User: My target is an HTH cro/C1-type domain-containing protein, or possibly one domain of it, and my binder is an 84-residue minibinder.

Target: MNVPTDIQIINDAEGNPAFVVIPYSQYVAQKLEPELIPHEVVSRIVNGATPIRAWREHLNLTQDDVAKRLGISQPAFAQQESVAKPRRATREKIAAAFGIHADQLEL

Starting binder: MSRYVLREIRIFIKNVHGSAVNESVVPYRHIRRVKRAYREGGLSAEEFDALSKQAAAELVAEGVITPEEGDYYAILLRIIVPSQ

A model of the two together, with the target as the first chain:
Amino acid sequence: MNVPTDIQIINDAEGNPAFVVIPYSQYVAQKLEPELIPHEVVSRIVNGATPIRAWREHLNLTQDDVAKRLGISQPAFAQQESVAKPRRATREKIAAAFGIHADQLEL
Amino acid sequence: MSRYVLREIRIFIKNVHGSAVNESVVPYRHIRRVKRAYREGGLSAEEFDALSKQAAAELVAEGVITPEEGDYYAILLRIIVPSQ
């Protein structure tokens, strides 16, 4: 089981994420193949989840967790999460909140 | 163009199937490649779905994947590729 909190995030003075600390082996792997999709995410999508929901559940984040990162209400995020084919601007914002590349949400 | 797209779908299935067996991840480059084939092939979403089912059936007949895996990959392709 992937544990998304095995990555350390260091926030700036405003409380926004500024830096991430990752194991060197993970950094090297990302440099070689930077846009990886977990099979768990792919499987959730085949079973009917939207890409955003599939990733959120994989990362063990609640809708409220993500809404707080985005600065929107939880119902507003829930609506965005329900969209099967989110627009590029939405993918970029949510990918940033997930710590992934926007292409990893183009599913 | 249909033969080109069919070939690229078969490649996609083999790449993702091999990744599922040997790795916990799918490199996005495989998804990007089959999406490019769809765009270049000029097919409708319905035509692409038909070719995806054909590719899966061919690979099942060749013993590369099981029928259940073939259904899974055809569903995956229908969901993710014509979305552009």

Where do they meet?

Advisor: The site spans the target's strand around L36 and I37, a helix bearing H39, V42, S43, I45 and V46, and nearby residues including E35, K85 and L107. The structures and outcomes here are all computed predictions, with no experimental test. Each candidate makes one substitution in the template, meaning the best binder so far.

User: Should I expect I79N to boost binding?

Advisor: No, expect no change. In the binder's fourth helix, asparagine keeps isoleucine's contact with target I45 and the backbone hydrogen bond to K85. The starting binder remains the template.

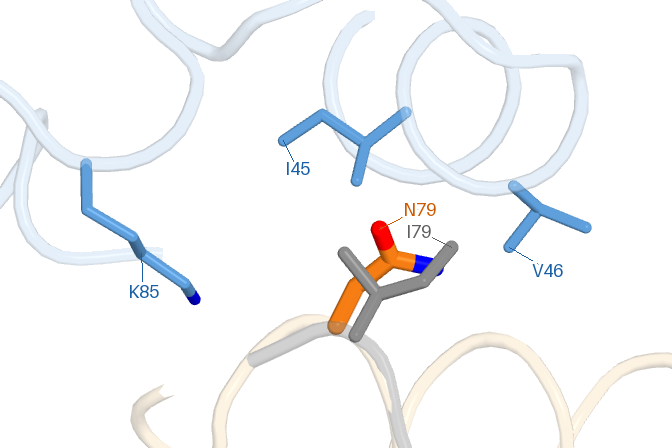
I79N near target I45, V46 and K85, with the old side chain gray, the new one orange and target residues blue. Here and below, any dashes link polar atoms that lie close in one sampled model; the description keeps to bonds found in a majority of the models.

User: Does A20Q make the binder stick better?

Advisor: No, predicted binding stays roughly where it was. Either residue in this first-helix position rests against target H39 and hydrogen-bonds to it through the backbone, so the longer side chain seems to add little.

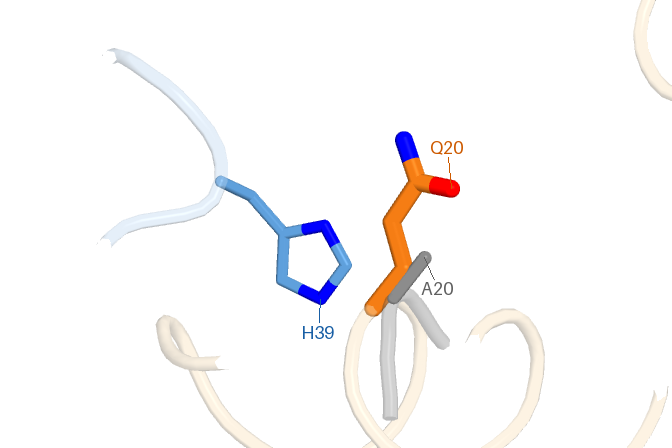
A20Q beside target H39.

User: Does Y28R undermine what the template already does well?

Advisor: No, it is predicted to build on it. In the binder's second helix, arginine retains the backbone pairing with target E35 and the packing against E35, I37 and D103, while a hydrogen bond moves from the backbone of target E106 to that of D103. Positive charge may suit this acidic patch, although binder R29 and R32 lose salt bridges to target E33 and D103, respectively. Y28R joins the template.

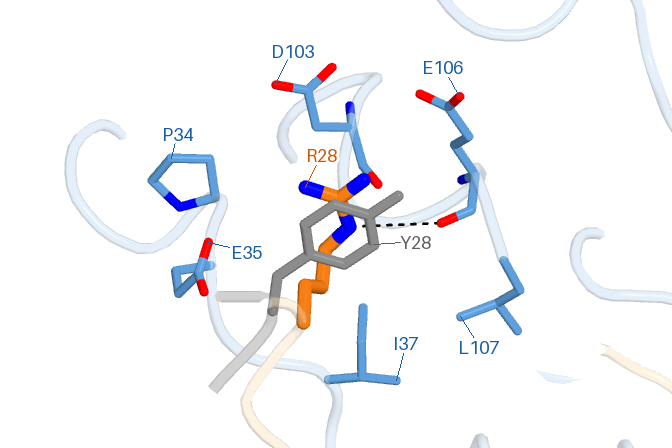
Y28R among target E35, I37, D103 and E106.

User: What is the net effect of Y72F?

Advisor: A large predicted gain in binding. Both rings reach from the fourth helix to target S43 and V46, and binder I80 picks up contact with target L107. Dropping the hydroxyl may spare the cost of burying a polar group beside valine. Y72F is carried forward.

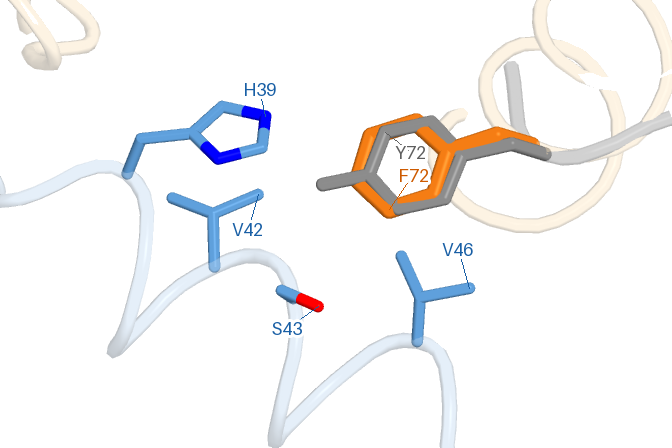
Y72F facing target H39, V42, S43 and V46.

User: Does I80E make the association less stable?

Advisor: Yes, the modelled association becomes far less stable. Isoleucine in the fourth helix lies against target L107, whereas the glutamate candidate cannot be placed reliably. A charge probably fits poorly beside that leucine, so I80 stays.

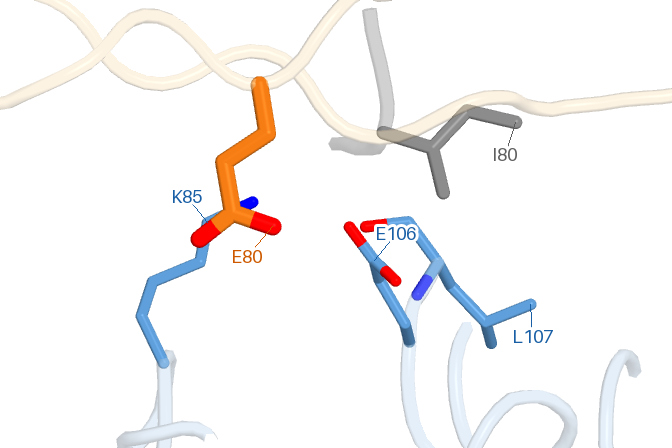
I80E laid onto the template's pose, near target K85, E106 and L107.

User: Should I expect a boost from V25Y?

Advisor: No, expect a decline. Valine on the binder's strand touches target L36. Tyrosine keeps that contact and reaches P38, while binder F72 meets target H39. These added contacts do not explain the loss, and V25 stays.

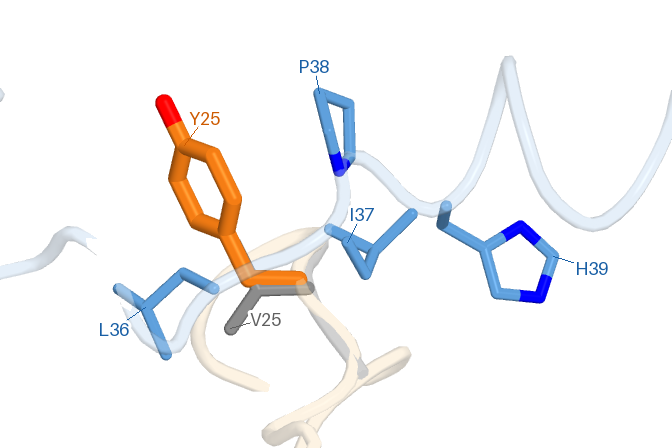
V25Y alongside target L36, I37, P38 and H39.

User: Does L76M give the binder a better grip?

Advisor: No, it makes predicted binding worse. Both side chains extend from the fourth helix to target V42 and V46, and binder F72 again gains contact with target H39. Flexible methionine may fit the two valines less snugly than leucine, which is retained.

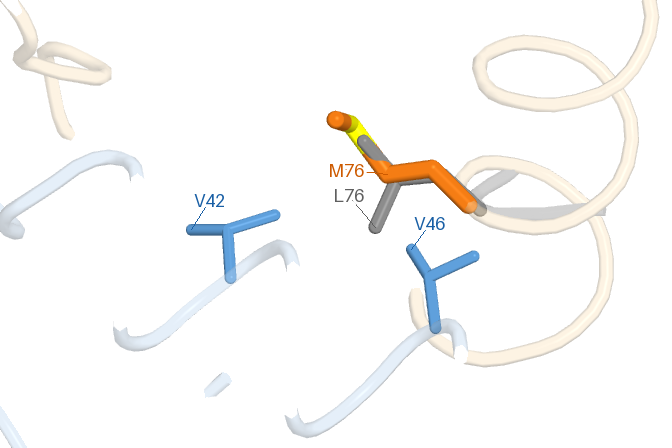
L76M opposite target V42 and V46.

User: Does F72L undermine the template's strengths?

Advisor: Yes, severely, according to the prediction. Leucine still touches target V46 but loses phenylalanine's contact with S43. Since tyrosine also does much worse, this position seems to need both a ring's reach and a nonpolar tip. F72 stays.

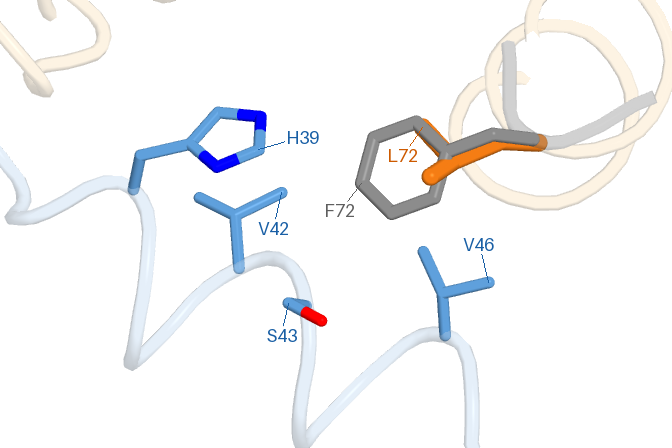
F72L near target H39, V42, S43 and V46.

User: What is the net effect of altering the template with L76I?

Advisor: A large predicted loss in binding. Leucine nestles against target V42 and V46, but the isoleucine candidate has no dependable bound arrangement. Branching next to the backbone may disturb the helix or its packing. Together with methionine, this suggests that shape matters beyond hydrophobicity, and L76 stays.

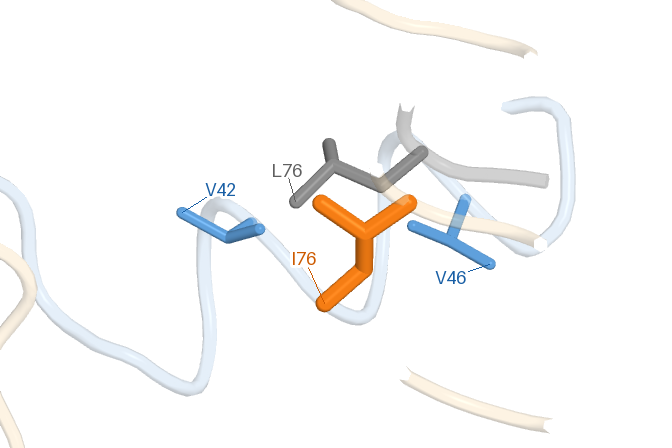
L76I with target V42 and V46.

User: Does V25E destabilize the association?

Advisor: No, predicted stability is about the same. Glutamate maintains valine's contact with target L36. Elsewhere, binder I31 meets target L107, and binder S83 loses its hydrogen bond to target K85. Position 25 may be exposed enough for a charge yet awkward for a bulky ring. The template is unchanged.

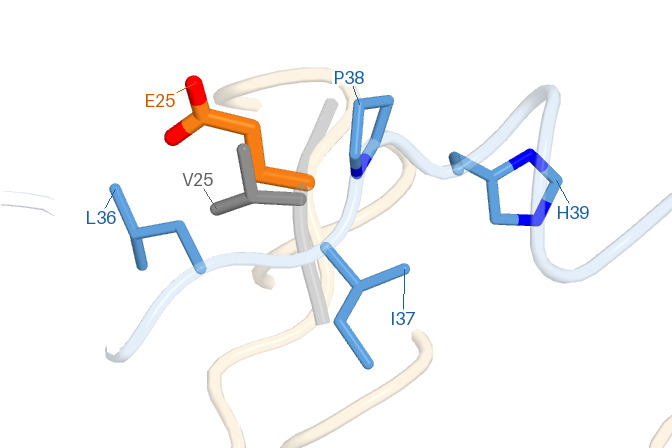
V25E alongside target L36, I37, P38 and H39.

User: Is R28M likely to boost binding?

Advisor: No, expect no change. Methionine keeps the backbone pairing with target E35 and the packing against E35 and I37, but gives up arginine's salt bridge to E35 and its contacts with D103. Charge therefore looks dispensable, and a long, flexible side chain may simply fit better than tyrosine. R28 stays.

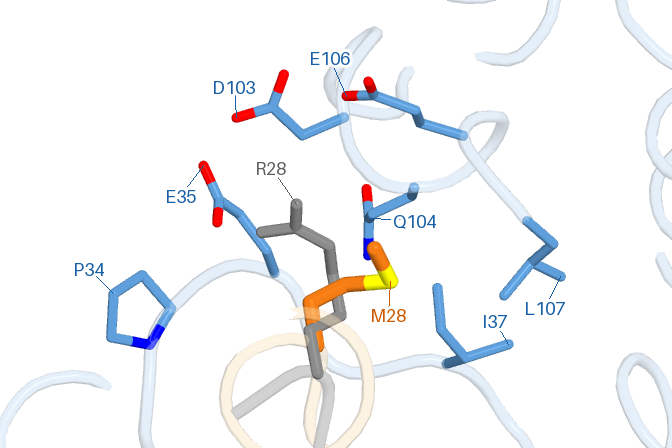
R28M among target E35, I37, D103 and E106.

User: Does V64I help the binder stick?

Advisor: No, computed binding stays roughly level. Neither residue makes lasting contact with the target from this binder loop, and the template keeps valine.

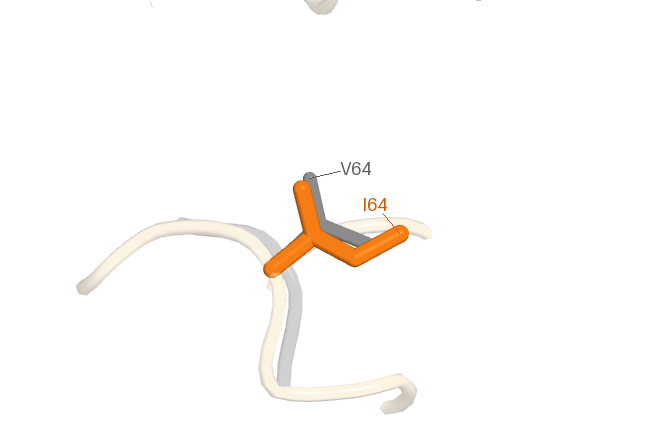
V64I, with no target residue close enough to be drawn.

User: Does I80Y undermine the template?

Advisor: Yes, it is predicted to weaken binding. Tyrosine still meets target L107, while binder R28 gains a salt bridge to target E106 and binder F72 touches target H39. The contacts leave the decline unexplained, though this and the glutamate result suggest a preference for a compact, nonpolar side chain. I80 stays.

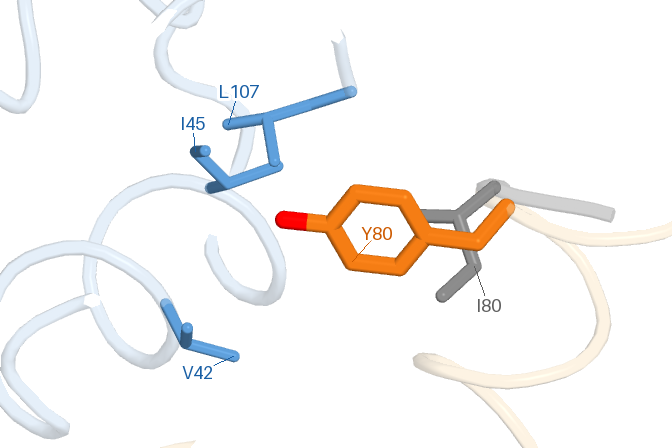
I80Y near target V42, I45 and L107.

User: What is the net effect of I79Y?

Advisor: No net effect is predicted. Isoleucine touches target I45 and V46, whereas tyrosine lies against I45, K85 and L107 and makes a backbone hydrogen bond to K85. With asparagine also tolerated earlier, the position looks permissive. The template keeps I79.

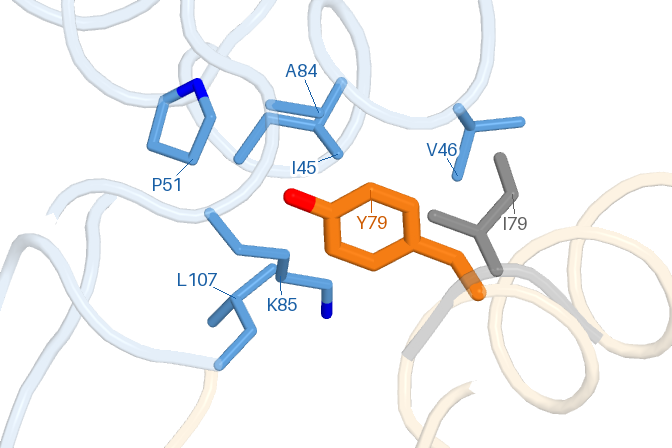
I79Y among target I45, V46, K85 and L107.

User: Does P82A make the association less stable?

Advisor: No, the modelled association becomes more stable. Proline has no persistent target contact, while alanine's backbone hydrogen-bonds to target K85. Binder S83 switches its hydrogen bond from target K85 to the backbone of L107, which is a residue that binder I31 now also touches. Removing proline's rigid ring may let the end of the fourth helix settle more favorably. P82A joins the template.

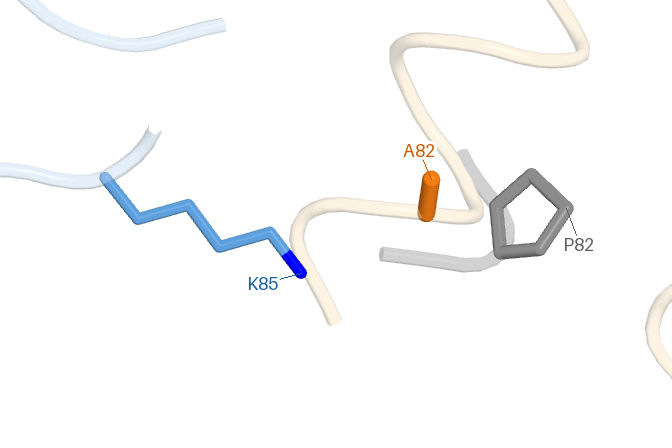
P82A beside target K85.

User: Should I expect S83W to strengthen binding?

Advisor: No, expect about the same. Tryptophan spreads over target K85, P86, E106 and L107 but forfeits serine's hydrogen bond to the L107 backbone. The two effects may cancel, and S83 stays.

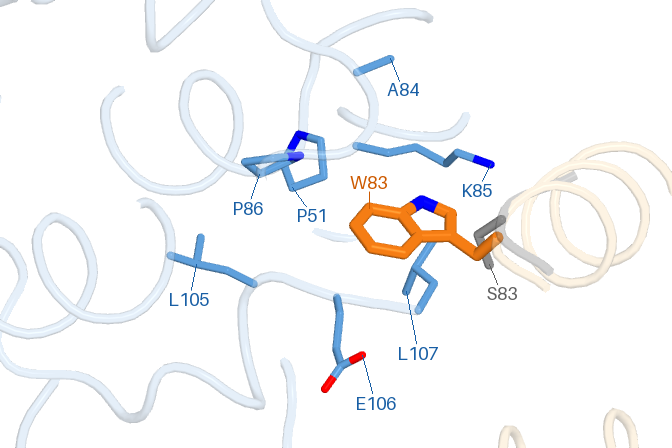
S83W among target K85, P86, E106 and L107.

User: Does S24G make the binder hold on better?

Advisor: No, predicted binding stays about where it was. This binder loop residue pairs with target H39 backbone to backbone, which glycine can do without a side chain. The template keeps serine.

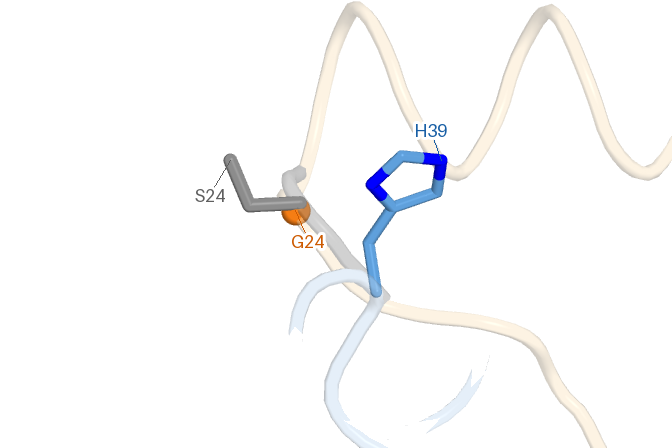
S24G beside target H39.

User: Which design comes out best overall?

Advisor: The one carrying Y28R, Y72F and P82A. It is predicted to bind far better than the start, with a confidently modelled interface.

Final binder: MSRYVLREIRIFIKNVHGSAVNESVVPRRHIRRVKRAYREGGLSAEEFDALSKQAAAELVAEGVITPEEGDFYAILLRIIVASQ

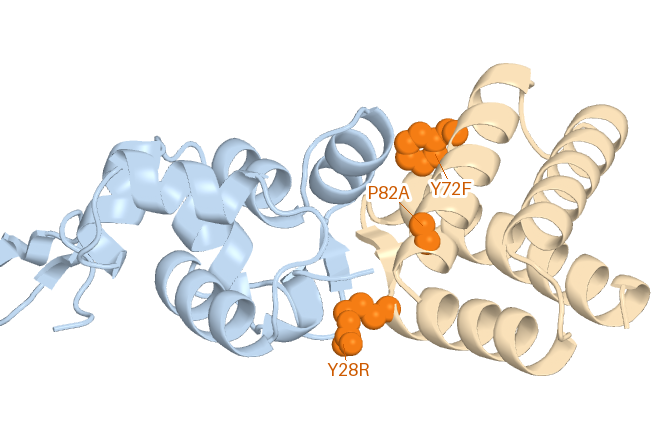
The whole final complex, with the target pale blue, the binder pale orange and side chains that differ from the start as orange spheres.

User: What does this target want from a binder?

Advisor: The predictions favor closely fitted nonpolar side chains on the binder's fourth helix: phenylalanine at 72 against target S43 and V46, leucine at 76 against target V42 and V46, and isoleucine at 80 against target L107. Near that helix's end, they prefer alanine to proline at 82.

Binder positions 24, 26 and 28 pair through their backbones with target H39, I37 and E35, respectively. A long, flexible side chain such as arginine or methionine suits 28, while binder positions 20, 24, 64, 79 and 83 tolerate the alternatives tried.

The predictions argue against tyrosine at 25, 28, 72 or 80, leucine at 72, methionine or isoleucine at 76, and glutamate at 80. Extra contacts alone are a poor guide, since several candidates gain them with no rise in predicted binding.